Mutations in a minibinder against Desulfonatronum FliJ

A tyrosine stands out among the aliphatic and charged side chains of a mostly helical site on the flagellar protein FliJ from Desulfonatronum, the target of this 92-residue minibinder. The complexes described here are computer models, and every binding outcome is predicted from them rather than measured.

Target sequence: MPKPFQFSLENVLDYRRQLVDNARLELAAAQRAYQAQAQRVEQIRAKLEEAASRMESRHLLPPDEFWLWSTYRERLLQDVQREEHHLQNLANRVASCRGELIQRSKDAKILERLRNKKALEFHAQEKSSEQKDLDEMATLRHQYKDL

Starting binder sequence: MKTSKEKSSKFQKDFIKRTKRILKKSKISENNRKIAEAALKELMALADDDDIDDDEIEYIFLLIFAFIYDLFDGGFDDDDEKWFRKQFKKYR

Predicted starting complex, target first:
């Protein structure tokens, strides 16, 4: 049975594949954190819209109720500013994780291409070696028959 | 006057010499040393492969150094680390 192909840099390639997998996990976690924060910002903005709608009917509100909605709206504006700043930080984190995944994928692909090249060279050499063995067997058979 | 092939061969010899020195100096397991030395042996065989672009070979050398560097926990001197970082800037 001919020997299977063995890539001498397989350990290096496996290391690079692990780096890619880790970068994928970090990107996925960053994306989940971004999406959760985006939903939080959306919820606060919905409350802002509700407060603005109630204040548009101010000719129907007693002054103390209008003041309560106005104070509440100002607090929500401060919350939105804080939470949108955090959302931008998470967006920057997602972009950083995506860039790292791209770079690690490029590094792994270089070694993958080398592995494929060596596998093709190995299989071509095995085919040539098998033909030589078959020719030698035919020659030895002929020599024994003449004896 | 040196050709492009001769300049690439000098880089490869310098890289291999530095990496072998680092492997001797560093405290690593014998199993990890054998893994790193096998990777260096394959690099020396790749250096004679005319079908691979010299820039790609240099980058593969640097990827293998990064692998070896991560096998070690310290023990690189500043001159070697600066030399390898300078080479990485060429490709990153």
């Amino acid at each position: 049975m001919p020997k299977p192909f063995q890539f001498s840099l397989e350990n290096v390639l496996d290391y690079r594949r692990q780096l890619v997998d880790n970068a994928r996990l970090e990107l996925a976690a960053a994306q989940r954190a971004y999406q959760a924060q985006a939903q939080r910002v959306e919820q606060i903005r919905a409350k802002l819209e509700e407060a603005a709608s109630r204040m548009e009917s101010r000719h129907l509100l007693p002054p103390d109720e209008f003041w309560l909605w106005s104070t509440y709206r100002e607090r929500l504006l401060q919350d939105v500013q804080r939470e949108e700043h955090h959302l931008q930080n998470l967006a920057n984190r997602v972009a950083s994780c995506r860039g790292e995944l791209i770079q690690r994928s490029k590094d792994a692909k270089i070694l993958e291409r080398l592995r494929n090249k060596k596998a093709l060279e190995f299989h071509a050499q095995e085919k040539s070696s098998e033909q030589k063995d078959l020719d030698e067997m035919a020659t030895l058979r002929h020599q024994y028959k003449d004896l | 006057m040196k050709t492009s092939k001769e300049k690439s061969s000098k880089f490869q010899k310098d890289f291999i010499k530095r990496t072998k020195r680092i492997l001797k100096k560093s405290k690593i397991s014998e199993n990890n040393r054998k893994i790193a030395e096998a990777a260096l042996k394959e690099l020396m065989a790749l250096a004679d492969d005319d079908d691979i672009d010299d820039d790609e070979i240099e980058y593969i050398f640097l990827l293998i150094f990064a692998f070896i560097y991560d096998l070690f926990d310290g023990g690189f001197d500043d001159d070697d680390e600066k030399w390898f970082r300078k080479q990485f800037k060429k490709y990153r």

Mutations always refer to the binder. Each mutant is made from and compared with the parent, the best design up to that point.

The first mutant combines E42L and E56A. E42, in helix 2, hydrogen-bonds to target S8, rests against S8 and L9, and forms a salt bridge with K118; E56, in helix 3, pairs with target R113. Basically, the mutations push predicted binding sharply downward. No reliable complex emerges. Removing carboxylates that face basic residues may be responsible, but the two effects cannot be separated.

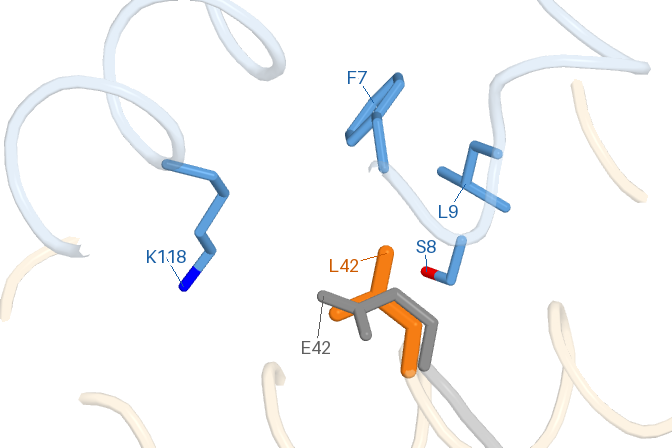
E42L beside target S8, L9 and K118, with the old side chain in gray, the new one in orange and target residues in blue. Here and below, any dashes link polar atoms that lie close in one sampled model; the discussion ignores those that don't recur across predictions.

The next mutant carries D51F and R92N. Loop residue D51 lies near the like-charged target E121. The terminal R92 touches target Q103 and forms a salt bridge with D107, although it is also near R16. Seemingly, this mutant's predicted affinity is lower than the parent's. Its placement is uncertain, and either the lost salt bridge or an aromatic ring amid charged residues could be the cause.

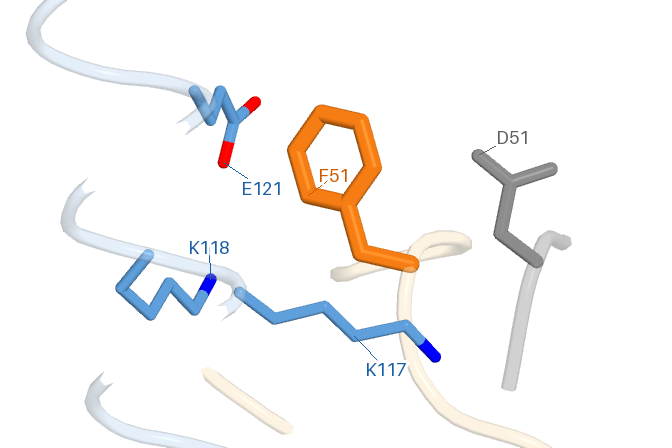
D51F with target K117, K118 and E121.

L63Q alters a helix 3 leucine that lies against target R16 and D107 and makes a backbone hydrogen bond to R16. As a result of L63Q, predicted affinity decreases steeply. The model cannot dock the mutant convincingly. Glutamine retains the backbone groups, so the likely problem is a polar amide in a central position suited to a hydrophobic side chain.

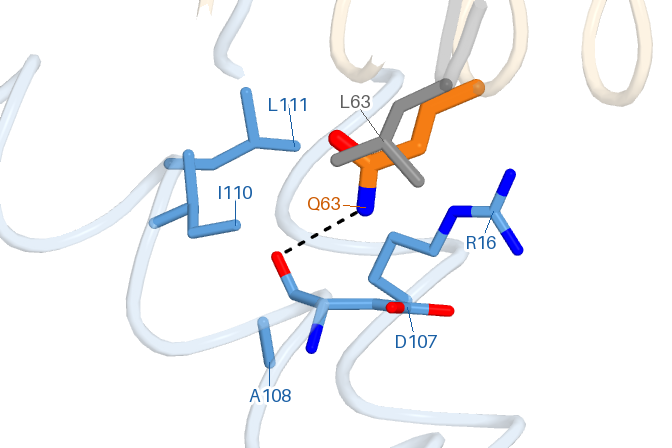
L63Q with target R16, D107, I110 and L111.

I64K and F67H also fall in helix 3, where I64 contacts target L9 and F67 covers N11, V12 and Y15. Basically, the pair drives modelled binding far downward. No dependable binding mode is found. A charge and a smaller, more polar ring probably suit this largely nonpolar patch poorly, though neither is tested alone.

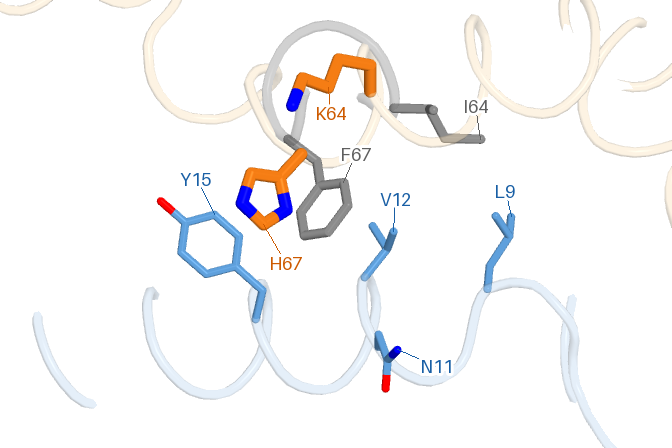
F67H and I64K with target L9, N11, V12 and Y15.

D51T and I64A revisit the aspartate near target E121 and the isoleucine against target L9. The mutant's predicted affinity appears higher than the parent's, and it becomes the new parent. T51 hydrogen-bonds to target K117, A64 meets V12 instead of L9, and binder L63 gains contact with target L111. Relief of charge repulsion and a closer seating of helix 3 are both plausible contributions.

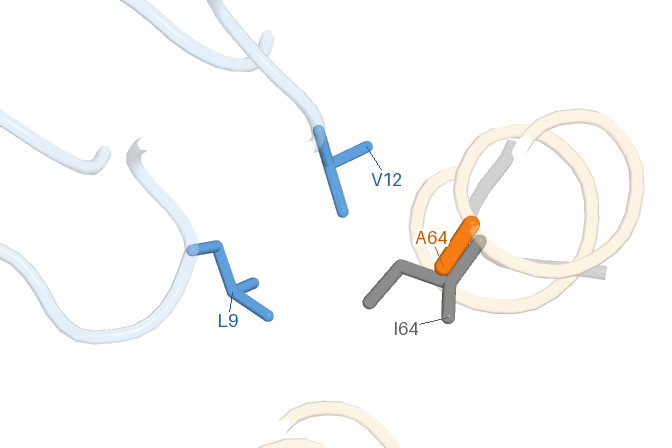
I64A with target L9 and V12.

L43A, D49S, A66M and D70I come together. L43 grazes target L9, and A66 grazes Y15 and R16. D49 forms salt bridges with target K117 and K118 near E121, while D70 lies against Y15 and hydrogen-bonds to it. As a result of these mutations, predicted affinity decreases greatly. The complex is poorly defined. Losing the aspartates' polar contacts may matter, as may the altered bulk at positions 43 and 66.

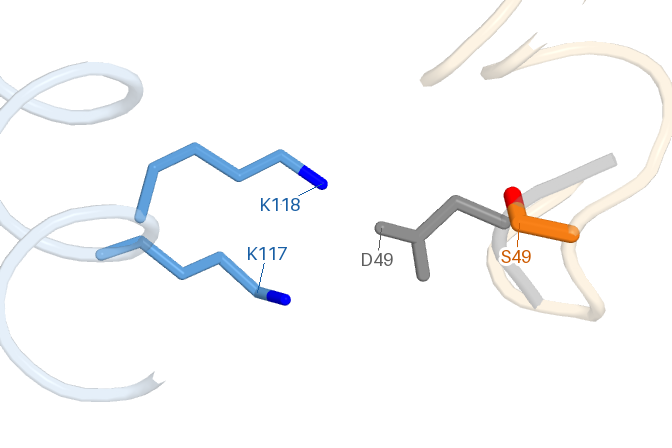
D49S with target K117 and K118, the mutant overlaid on the earlier design's pose.

I60L rearranges a helix 3 side chain that touches target I110, L111 and L114. Basically, it pushes predicted binding strongly downward. L60 keeps L111 and L114 but loses I110, and the salt bridge from binder E56 to target R113 disappears. The two isomers are similarly hydrophobic, which suggests that this spot depends on shape, perhaps on isoleucine's branch next to the backbone.

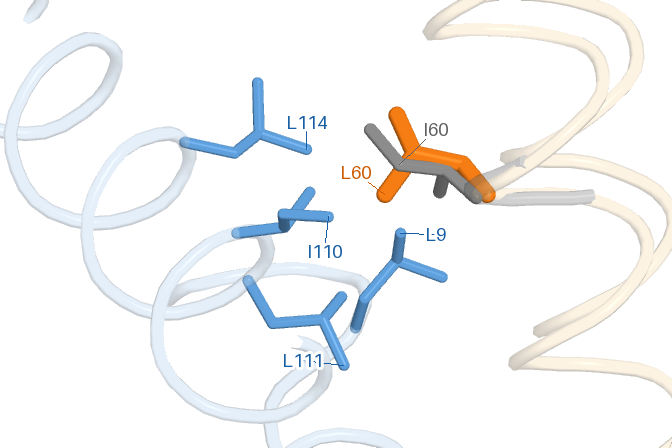
I60L with target L9, I110, L111 and L114.

A39N enlarges a helix 2 residue that only brushes target L9. Seemingly, the mutant's modelled affinity exceeds the parent's, so N39 is carried forward. The asparagine lightly touches target S8, L9, N11 and V12, while binder D49 loses its salt bridge to K117 and binder Y59 its hydrogen bond to Q103. A longer polar side chain may fill this edge better, but the contacts do not clearly explain the gain.

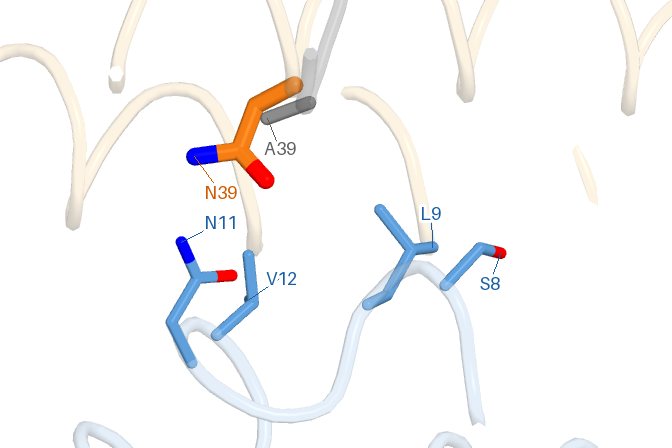
A39N with target S8, L9, N11 and V12.

R92Q replaces the arginine that touches target Q103 and pairs with D107 near R16. As a result, predicted affinity decreases. Q92 has no lasting contact with the target. In this parent, the attraction to D107 apparently outweighs any repulsion from R16.

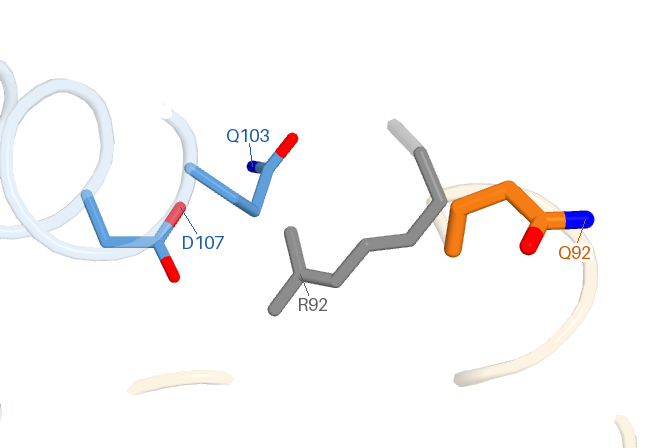
R92Q with target Q103 and D107.

Another mutant joins R92Q, again removing the salt bridge to target D107, with I22V, at a helix 1 position outside the interface. Basically, the combination moves predicted binding downward. Neither new residue engages the target, and the loss is consistent with that of R92Q alone.

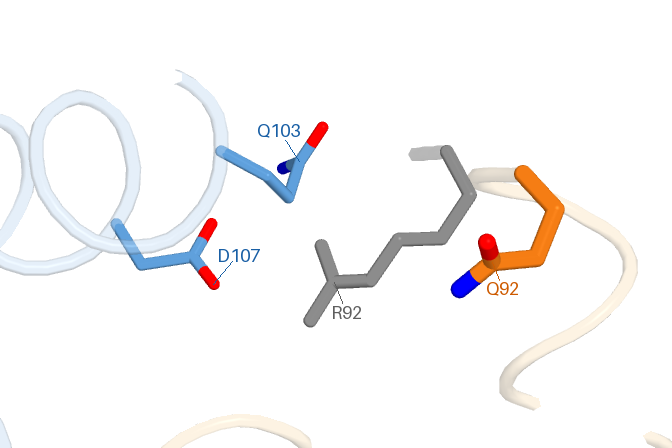
R92Q alongside target Q103 and D107.

F11I, A64V, F88Y and R92Q follow as a group. Binder F11, in helix 1, and F88, in helix 4, make no persistent target contact; A64 touches target V12, and R92 pairs with D107. The mutant's predicted affinity seems higher than the parent's, and all four mutations are retained. Y88 lies against target Q103 and D107 and hydrogen-bonds to both, while V64 reaches both L9 and V12. I11 stays clear of the target, and Q92 skims Q103 and K106. Binder Y59 adds a hydrogen bond to the backbone of target D107, and the backbone of binder Y91 bonds to K106. The new tyrosine hydroxyl may make the arginine dispensable, although no single mutation can be credited.

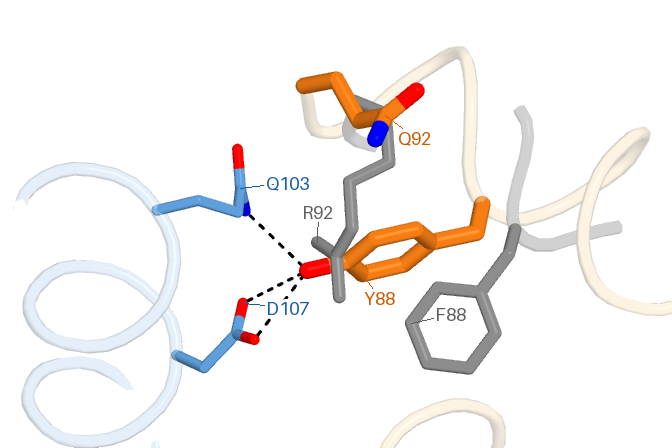
R92Q and F88Y with target Q103 and D107.

The next mutant carries E42A, T51D, Y59K and V64I. E42 hydrogen-bonds to target S8 and T51 to K117. Y59, in helix 3, rests on target K106, D107 and I110 and hydrogen-bonds to D107, while V64 spans L9 and V12. As a result of the set, predicted affinity decreases markedly. A42 and I64 touch only L9, and K59 only I110. D51 makes a backbone hydrogen bond to K117 but restores the negative charge near E121. Binder I60 and L63 gain contact with target I110, yet binder I52 loses its packing with K117, D70 its packing with Y15, and Y88 its bond to Q103. The decline probably reflects these scattered losses together.

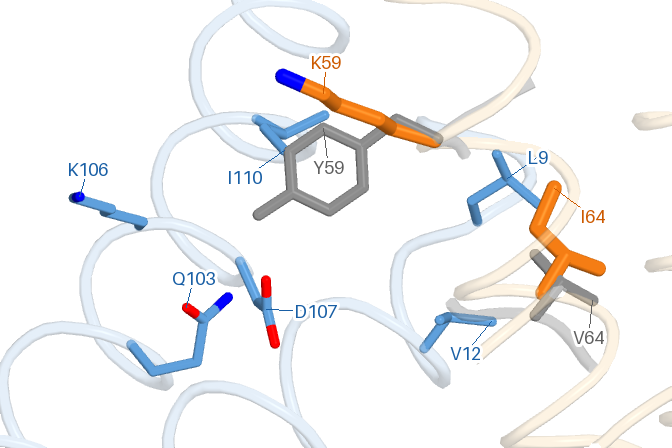
Y59K and V64I with target L9, V12, Q103, K106, D107 and I110.

E56D shortens a glutamate that now lies against target I110. Basically, predicted binding goes nowhere, and the parent is kept. D56 still touches I110, as does binder I60 in this mutant. With the charge and contact preserved, the extra methylene seems unimportant.

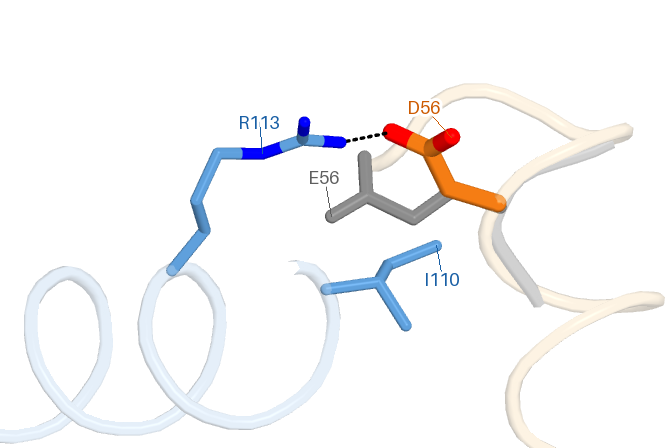
E56D with target I110 and R113.

D55E lengthens a helix 3 residue that does not engage the target. Seemingly, the mutant's predicted affinity is about the same as the parent's, and the mutation is not adopted. E55 also stays out of the interface, which probably explains the tolerance.

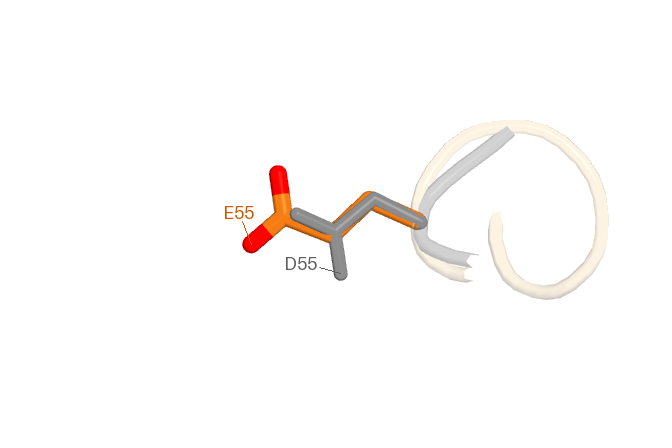
D55E, with no target residue close enough to be drawn.

L46I, E56R, V64E and Y88F are introduced together. L46, in helix 2, contacts target L114, E56 contacts I110, V64 meets L9 and V12, and Y88 hydrogen-bonds to Q103 and D107. As a result of these mutations, predicted affinity decreases severely. The model settles on no trustworthy arrangement. A carboxylate in the hydrophobic patch, a positive charge near target R113 and the missing hydroxyl are all possible causes.

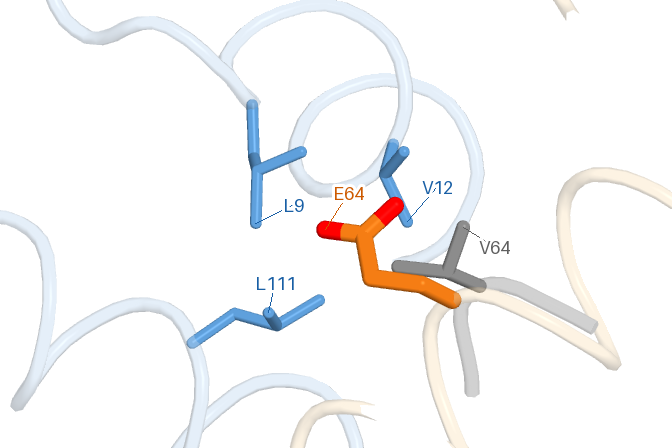
V64E with target L9, V12 and L111, the mutant overlaid on the earlier design's pose.

N31K adds a charge at a helix 2 position with no regular target contact. Basically, it leaves predicted binding about where it was, and the parent stands. K31 likewise makes no lasting contact, so its charge presumably has little influence.

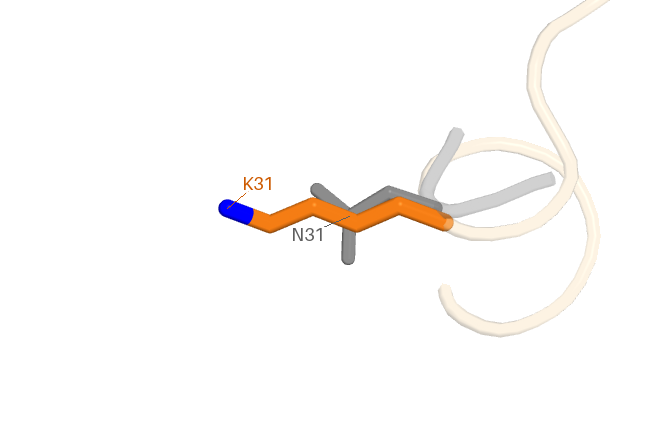
N31K, with no target residue near enough to be shown.

The best design overall is therefore the mutant that introduced Y88. It differs from the start by F11I, A39N, D51T, I64V, F88Y and R92Q, has a confidently modelled interface, and is predicted to bind far better.

Final binder sequence: MKTSKEKSSKIQKDFIKRTKRILKKSKISENNRKIAEANLKELMALADDDTIDDDEIEYIFLLVFAFIYDLFDGGFDDDDEKWFRKQYKKYQ

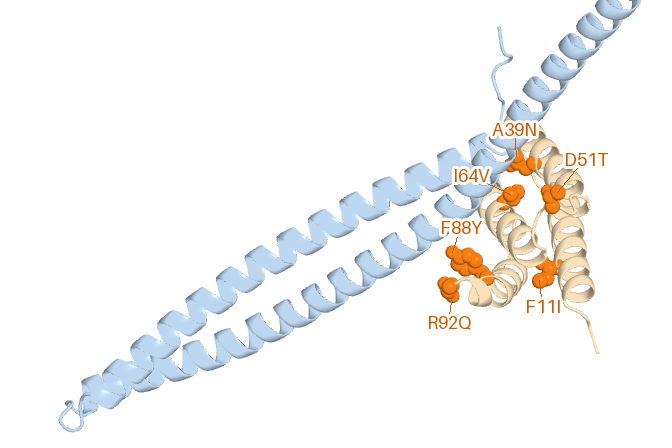
The whole final complex, with the target in pale blue, the binder in pale orange and side chains that differ from the start as orange spheres.

The predictions favor a hydrophobic face on binder helix 3: isoleucine at 60 against target L111 and L114, leucine at 63 against R16, D107 and L111, a small nonpolar residue such as valine at 64 against L9 and V12, and phenylalanine at 67 against N11, V12 and Y15. Binder L46 adds contact with target L114. Single mutants support I60 and L63 directly, whereas the other preferences come from combined mutations.

Around this core, the models favor hydrogen-bonding side chains. Binder Y59 and Y88 converge on target D107, with Y88 also reaching Q103, and R92 is worth keeping when Y88 is absent. Asparagine suits position 39 near target L9, and neutral threonine suits position 51 beside K117. Acidic binder residues E42, D49 and D70 meet target S8, K118 and Y15, respectively, and position 56 accepts either acid. The predictions argue against polar or charged residues in the core, leucine at 60, aspartate at 51 near target E121, and stripping away the surrounding polar contacts. The substitutions tried outside the interface at 31 and 55 make little predicted difference.